Side-chain replacements in a nanobody directed at a bacterial PIN domain protein

The target was a bacterial PIN domain-containing protein, possibly represented by only one of its domains. The site was mostly helical and combined aromatic and aliphatic side chains with charged groups and a few loop residues.

Target sequence: MIAADTSAWVDYSKGVESSCSKHLEAAIFDGSLTMPAPVLFEILSAPGLTKEAEKSILELPRLEITTGFWDRAGRLRRAILKIGLKARSMDCLIAQNCIDHGIGLIASDRDFRHYLKFGLKIV

Starting nanobody (VHH): EVQLLESGGGLVQPGGSLRLSCAASGRNSSNYAIGWFRQAPGKGREFVATIKPILGTTYYGDSVKGRFTISRDNSKNTAYLQMNSLRAEDTAVYYCAAARPTTRTYDLESRYDYWGQGTQVTVSS

The two are predicted to dock like this:
């Protein structure tokens, strides 16, 4: 199973060829895709999302929020901020969700590299 | 093996509308991109439209852009081609086809591994 960051979904939906959109296309085809809860939140927020697209997104397997997730995510963000690095709240929630499940993340944003030492696997 | 069955073809007046359906079946068929091509008598196949699985990015041929809309219903494993503002030059046999979603080059018929038998659309009088 593999997850994708919101920017990979944006590239896919716009037909933009990138390393991330190609990895996402392959994961869709082989049925290995799972949805982080924060990424689902961002996708469902899109004003142009059609009923058909929403239905298909809601049918994907999800990464459940586990006991203690919010505490761990908060501490993760603090640890990164304390060493002077960027840690956006949404990226941290996505990263922690994937870490908790041992799931790799398709992502192009270099800020996700800050999470590698905390167990995030980037594709 | 993916199987595709077109329906909804027929006779329509210029300016009218018609909706084609492409029912897909077979292993992993819902994971394929679904496209439409058309072939007028004595001509080669022309790309009409395609739709990717999940989130449904769409592509259109220049001759139909703005008039035709492709969509899909994954629960029925069916793609639809809504054809509005029909013209005589839209008269053709319409084929649906399925391709792996690995690139954005969906306008080449050689990218499509599976094909339906076609449905006739006639825009006349």
């Amino acid at each position: 199973m593999i997850a994708a960051d919101t920017s990979a979904w944006v590239d896919y939906s716009k037909g933009v060829e990138s390393s991330c959109s190609k990895h996402l296309e392959a994961a869709i085809f082989d049925g290995s895709l799972t949805m982080p809860a924060p990424v689902l939140f961002e996708i469902l927020s899109a004003p142009g999302l059609t009923k058909e697209a929403e239905k298909s997104i809601l049918e994907l397997p999800r990464l459940e929020i586990t006991t203690g997730f919010w505490d761990r995510a908060g501490r993760l963000r603090r640890a990164i901020l304390k060493i002077g690095l960027k840690a956006r709240s949404m990226d941290c929630l996505i990263a922690q969700n994937c870490i908790d499940h041992g799931i790799g993340l398709i992502a192009s944003d270099r800020d996700f590299r800050h999470y590698l030492k905390f167990g995030l696997k980037i594709v | 093996e993916v199987q595709l069955l077109e329906s909804g073809g027929g006779l329509v007046q210029p300016g009218g509308s018609l909706r084609l359906s492409c029912a897909a079946s077979g292993r992993n068929s819902s994971n394929y991109a679904i496209g439409w091509f058309r072939q007028a008598p004595g001509k080669g196949r022309e790309f009409v439209a395609t739709i990717k699985p999940i989130l449904g990015t769409t592509y259109y041929g220049d001759s139909v852009k703005g008039r035709f809309t492709i969509s899909r219903d994954n629960s029925k494993n069916t793609a639809y081609l809504q054809m509005n503002s029909l013209r005589a030059e839209d008269t053709a046999v319409y084929y649906c086809a399925a391709a792996r979603p690995t690139t954005r080059t969906y306008d080449l018929e050689s990218r499509y591994d599976y094909w339906g038998q076609g449905t006739q659309v006639t825009v006349s009088s």

None of the binders was made or assayed, and all structures and binding effects were predicted. Residues are numbered sequentially along each chain, not by an antibody scheme.

In the starting model, the nanobody's CDR2 loop lay against target Trp9, Tyr12, Ser13, Ile28 and Ile57, and its Lys52 formed a salt bridge with target Glu25. CDR1 and CDR3 met at target Phe29. Each mutant was built from and compared with the reference, the best design up to that point.

1. Leucine 55 to valine, threonine 57 to proline and threonine 103 to leucine together greatly improved predicted binding, and this mutant became the reference. Val55 kept the leucine's partners and added target Tyr12 and Ala53. Pro57 gave up hydrogen bonds to the target backbone but lay against target Tyr12, Ser13 and Gly15, perhaps also stiffening CDR2. Position 103 made no lasting contact in either form. No replacement could be credited individually.

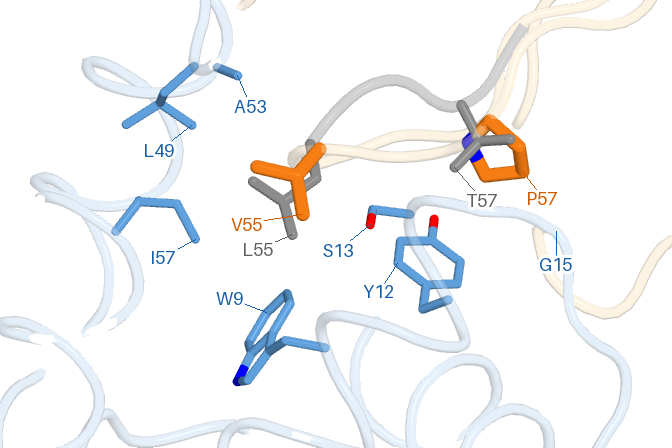
Leucine 55 to valine and threonine 57 to proline, with old side chains gray, new ones orange, and target residues including Trp9, Tyr12 and Ser13 blue. These views use one predicted model apiece and draw its polar contacts as dashes; the description keeps to bonds found in a majority of the models.

2. A mutant combining glycine 56 to leucine, proline 57 to isoleucine and proline 101 to arginine scored far below the reference. Gly56 had grazed target Tyr12 and Ser13 alongside Pro57, while Pro101 had rested on target Phe29. The new complex could not be placed reliably, so its contacts offered no explanation.

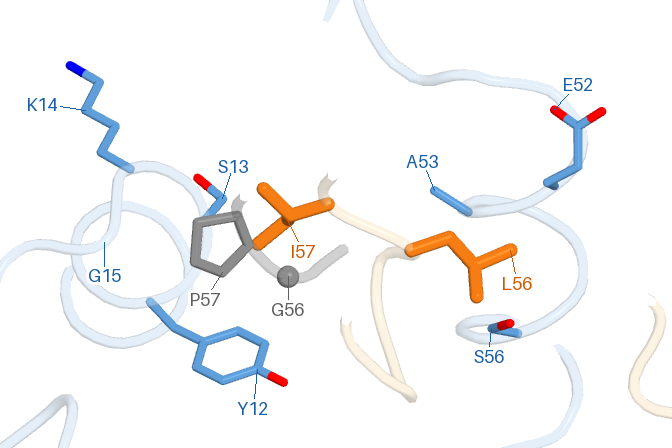
Proline 57 to isoleucine and glycine 56 to leucine, with target Tyr12 through Gly15.

3. With lysine 52 to glutamine, glycine 56 to leucine and proline 57 to threonine, the nanobody came out far behind in the prediction. Neutral glutamine could not reproduce the salt bridge to target Glu25, but the binding geometry was uncertain and the cause unresolved.

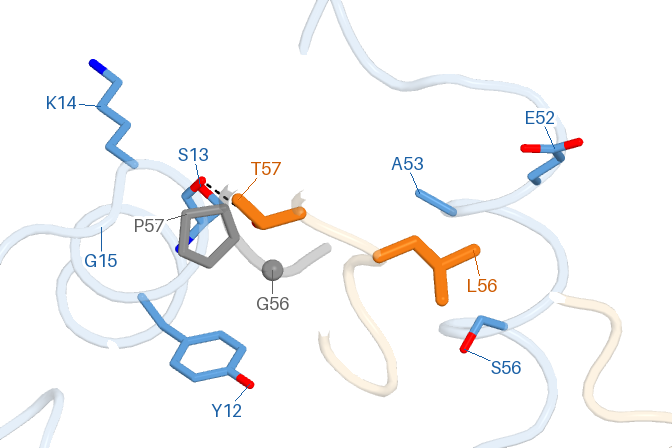
Proline 57 to threonine and glycine 56 to leucine, with target Tyr12 through Gly15.

4. Proline 101 to tyrosine sharply reduced predicted binding. The tyrosine lay against target Glu25 and Ala26 instead of Phe29, and binder Thr102 lost contact with target Glu25. The larger ring apparently did not fit where proline had sat.

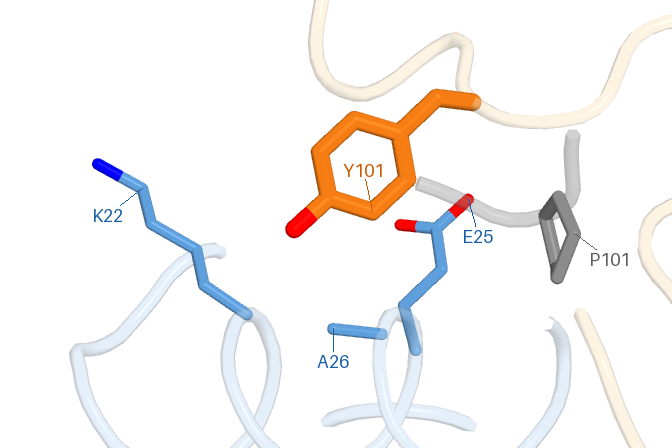
Proline 101 to tyrosine near target Lys22, Glu25 and Ala26, with the old binder superimposed on the new pose.

5. Asparagine 31 to glutamate scored far below the reference. The asparagine had hydrogen-bonded to the backbone of target Ile28, whereas glutamate only brushed that region, plausibly because a carboxylate cannot donate a hydrogen bond to a carbonyl. Framework Ser75 also lost its bond to target Lys55.

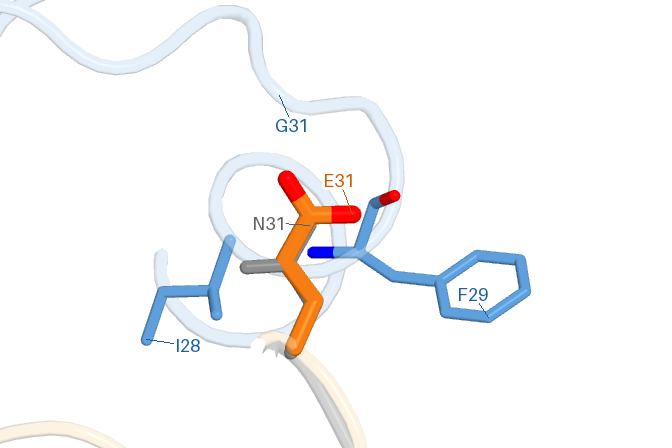
Asparagine 31 to glutamate beside target Ile28, Phe29 and Gly31.

6. Valine 55 to isoleucine came out ahead in the prediction and was carried forward. Isoleucine retained target Trp9, Ser13, Ala53 and Ile57, though not Tyr12. It gained no partner, but its extra carbon may have filled this largely hydrophobic patch better while preserving valine's β-branching.

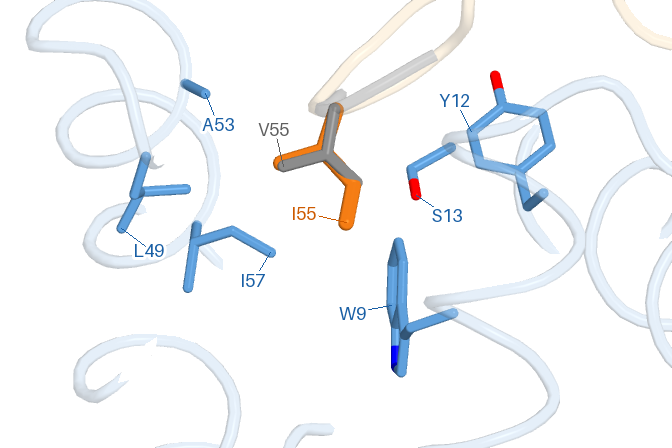
Valine 55 to isoleucine among target Trp9, Ala53 and Ile57.

7. Predicted binding fell steeply with glycine 56 to leucine alone. The glycine had only skimmed target Tyr12 and Ser13, and the mutant had no dependable placement. The loop probably needed glycine's small size or backbone freedom, which could also account for mutants 2 and 3.

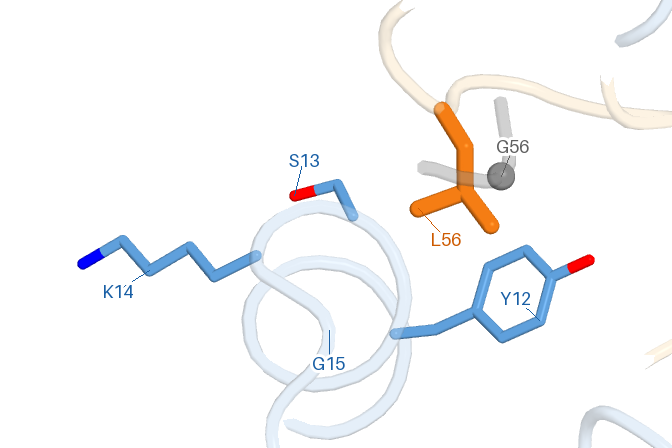
Glycine 56 to leucine, with target Tyr12 through Gly15.

8. Arginine 104 to lysine scored below the reference. Arginine had formed salt bridges with target Glu17 and Glu25, but lysine scarcely reached the former. Positive charge alone seemed insufficient, perhaps because spanning two carboxylates required the broad guanidinium group.

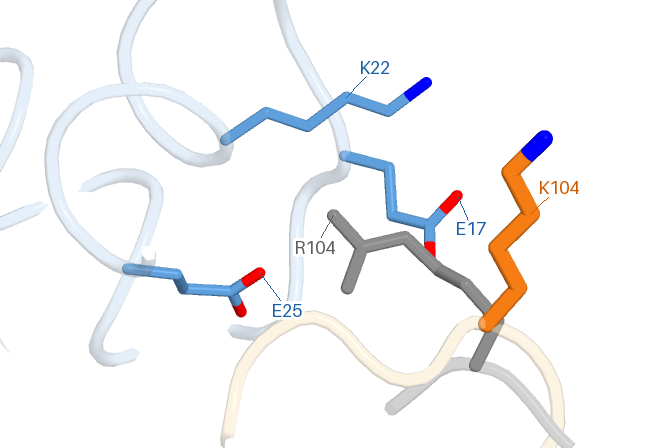
Arginine 104 to lysine near target Glu17, Lys22 and Glu25.

9. Asparagine 31 to arginine, glycine 56 to aspartate and tyrosine 59 to histidine left the mutant far behind in the prediction. Asn31 had bonded to target Ile28, while the other two positions had made only marginal contacts. No trustworthy arrangement emerged, although the loss of Gly56 was again a plausible cause.

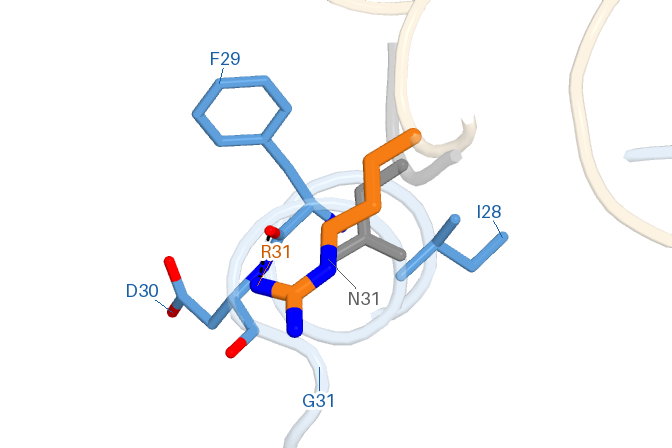
Asparagine 31 to arginine, with target Ile28 through Gly31.

10. Proline 53 to valine greatly reduced predicted binding. Both residues made a backbone hydrogen bond to target Tyr12 and rested on target Ile28, so the contacts did not explain the result. The proline ring may have helped to shape CDR2.

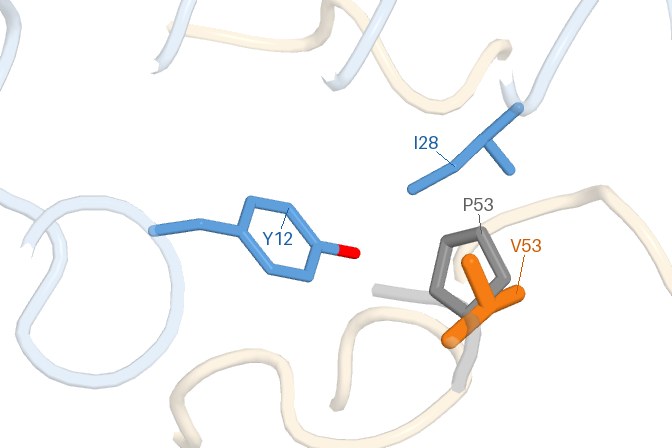
Proline 53 to valine beside target Tyr12 and Ile28.

11. The asparagine 31 to tryptophan mutant scored far below the reference. The indole lay against target Ile28 and Leu60, but the hydrogen bond to the target backbone disappeared and binder Ile54 lost its own contact with that leucine. Added hydrophobic bulk seemed a poor exchange for the polar bond.

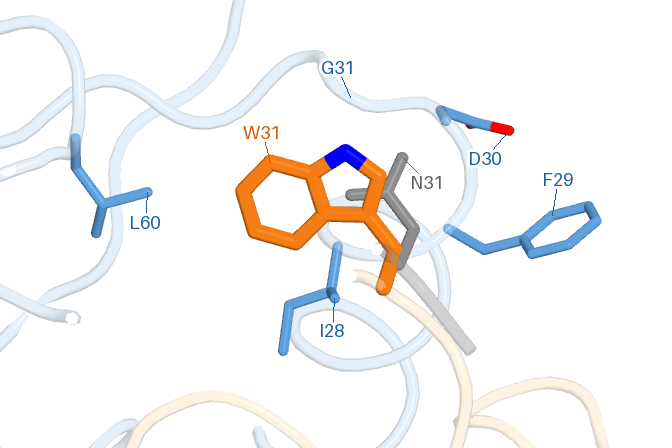
Asparagine 31 to tryptophan near target Ile28, Phe29 and Leu60.

12. Combining asparagine 31 to arginine, isoleucine 55 to valine and proline 101 to tyrosine strongly reduced predicted binding. Arg31 bonded to the backbone of target Phe29 and Asp30, and Val55 regained target Tyr12, but Tyr101 left target Ile28 and Phe29 for Glu25. Valine and tyrosine had each been the poorer option in single comparisons, so the arginine was not necessarily responsible.

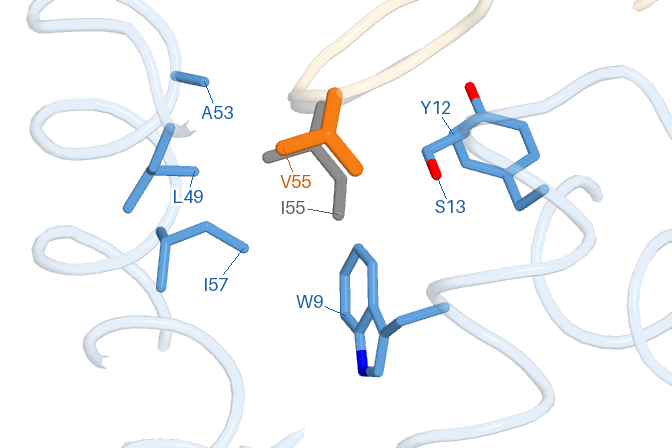
Isoleucine 55 to valine among target Trp9, Tyr12, Ala53 and Ile57.

13. Isoleucine 55 to leucine with proline 101 to glutamate came out far behind in the prediction. Leu55 stayed in the hydrophobic patch, exchanging target Ser13 for Ile43. Glu101 made only glancing contact with target Lys22 and Glu25, and binder Arg104 lost its bridge to the latter. Repulsion between the glutamates may have contributed.

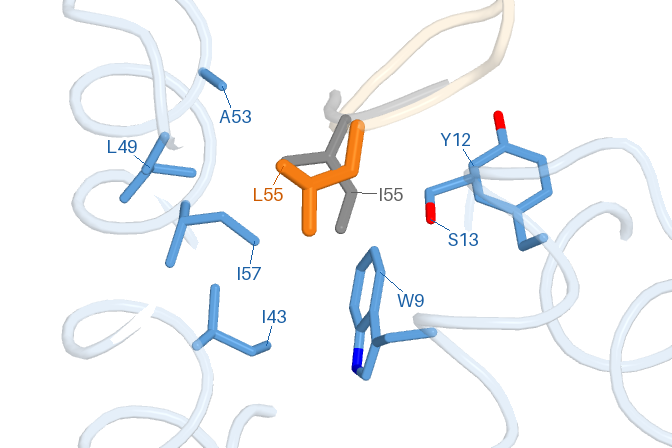
Isoleucine 55 to leucine among target Trp9, Ile43, Ala53 and Ile57.

14. Proline 101 to isoleucine scored far below the reference. Proline had nestled against target Ile28 and Phe29, whereas isoleucine hardly met the phenylalanine, and binder Asn31 and Thr102 also lost packing. Together with the other replacements here, this suggested a need for proline's compact ring rather than hydrophobicity alone.

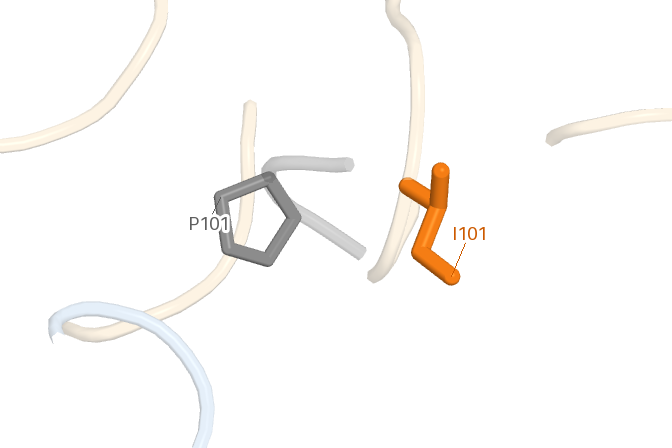
Proline 101 to isoleucine, with the old binder superimposed on the new pose and no target residue near enough to draw.

15. Asparagine 31 to arginine with isoleucine 54 to leucine improved predicted binding, and both entered the reference. Position 31 shifted its hydrogen bonding from the backbone of target Ile28 to that of Phe29 and Asp30, and lay along target Phe29 and Gly31. Arginine's reach and multiple donors suit such exposed backbone. Leu54 kept target Trp9, Ile28 and Ser56 but lost Ile57 and Leu60. Neither replacement was examined alone.

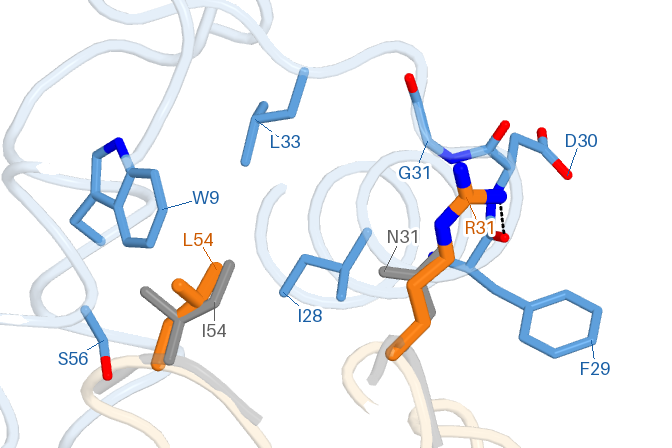
Isoleucine 54 to leucine and asparagine 31 to arginine, with target Trp9, Ile28, Phe29 and Asp30.

16. Predicted binding was much reduced by tyrosine 32 to glutamate, isoleucine 55 to methionine and proline 57 to threonine. Glu32 lost the contact with target Phe29, and Met55 exchanged target Trp9 and Ser13 for Ile43 and Leu49. Thr57 hydrogen-bonded to the target backbone, but this may not have offset the lost aromatic contacts.

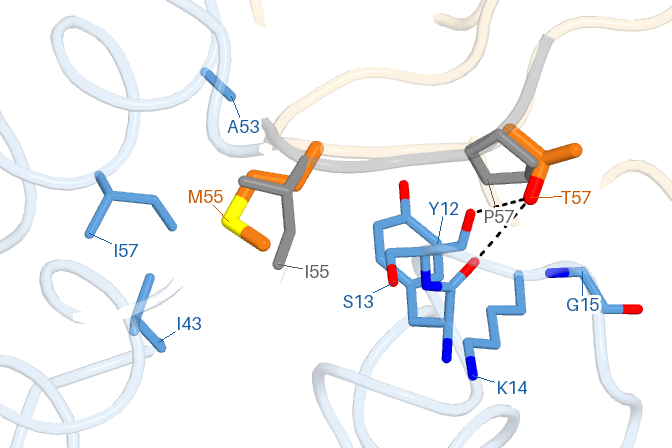
Isoleucine 55 to methionine and proline 57 to threonine, with target Tyr12, Gly15, Ile43 and Ile57.

17. Tyrosine 32 to isoleucine, proline 57 to valine and arginine 100 to leucine together scored far below the reference. Positions 32 and 100 still touched target Phe29, and Val57 traded target Gly15 for Ser13. Despite some gains elsewhere, framework Asp73 and Asn74 lost polar bonds to target Lys55 and Ser56, respectively, suggesting that the nanobody had settled less favorably.

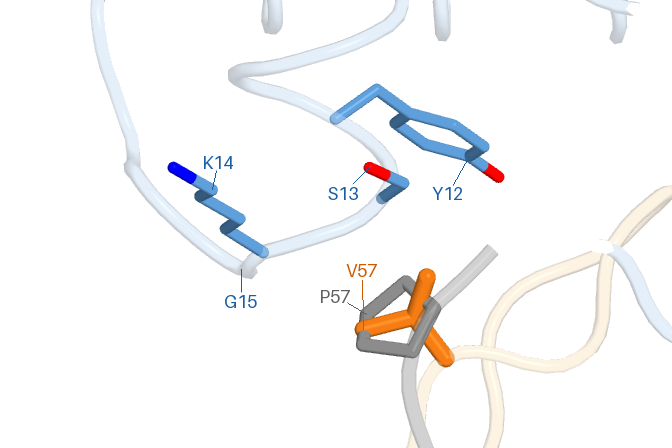
Proline 57 to valine beside target Tyr12 through Gly15.

18. A mutant carrying proline 57 to histidine, tyrosine 59 to asparagine and threonine 102 to histidine came out far behind in the prediction. His57 bonded to the backbone of target Lys14 but left Tyr12, and Asn59 made no stable contact. His102 only grazed target Glu25, which also lost its salt bridge with binder Arg104. The loosening of CDR3 may have mattered, but no single cause was isolated.

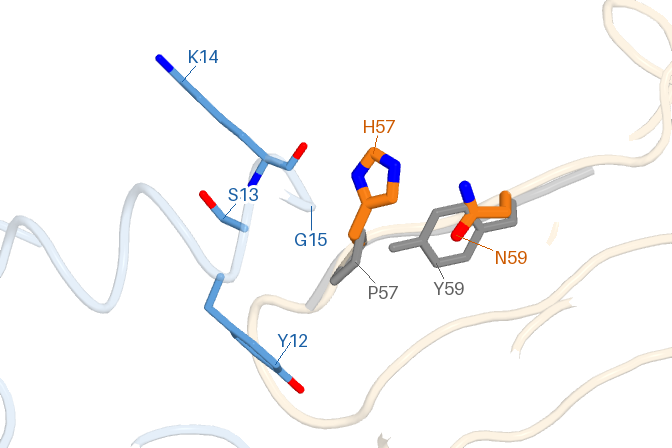
Proline 57 to histidine and tyrosine 59 to asparagine, with target Tyr12 through Gly15.

The best design overall was mutant 15, which scored far above the starting nanobody and had a confidently modelled interface. It differed from the start in carrying Arg31, Leu54, Ile55, Pro57 and Leu103.

Final sequence: EVQLLESGGGLVQPGGSLRLSCAASGRNSSRYAIGWFRQAPGKGREFVATIKPLIGPTYYGDSVKGRFTISRDNSKNTAYLQMNSLRAEDTAVYYCAAARPTLRTYDLESRYDYWGQGTQVTVSS

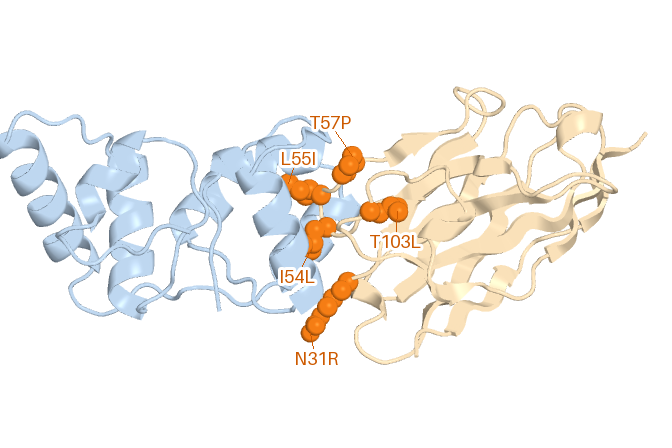
The final complex, with the target pale blue, the binder pale orange and side chains differing from the start as orange spheres.

The predictions favored a binder with a compact, hydrophobic CDR2. Leu54 and Ile55 covered the patch around target Trp9, Ile28, Ala53 and Ile57, with isoleucine preferred to valine at 55. Around them, Pro53 and Gly56 appeared important for loop shape, while Pro57 was supported only in combination. At target Phe29, the favored arrangement used binder Tyr32, Arg100 and especially Pro101, with a side chain at 31, asparagine or arginine, that donated hydrogen bonds to the nearby target backbone.

Charged and polar contacts completed the modelled interface. Binder Lys52 and Arg104 paired with target Glu25, the arginine also reaching Glu17, while framework Asp73, Asn74 and Ser75 engaged target Lys55 and Ser56. The predictions argued against adding a side chain at binder position 56, replacing proline at 53 or 101, placing glutamate or tryptophan at 31, and treating lysine as equivalent to arginine at 104.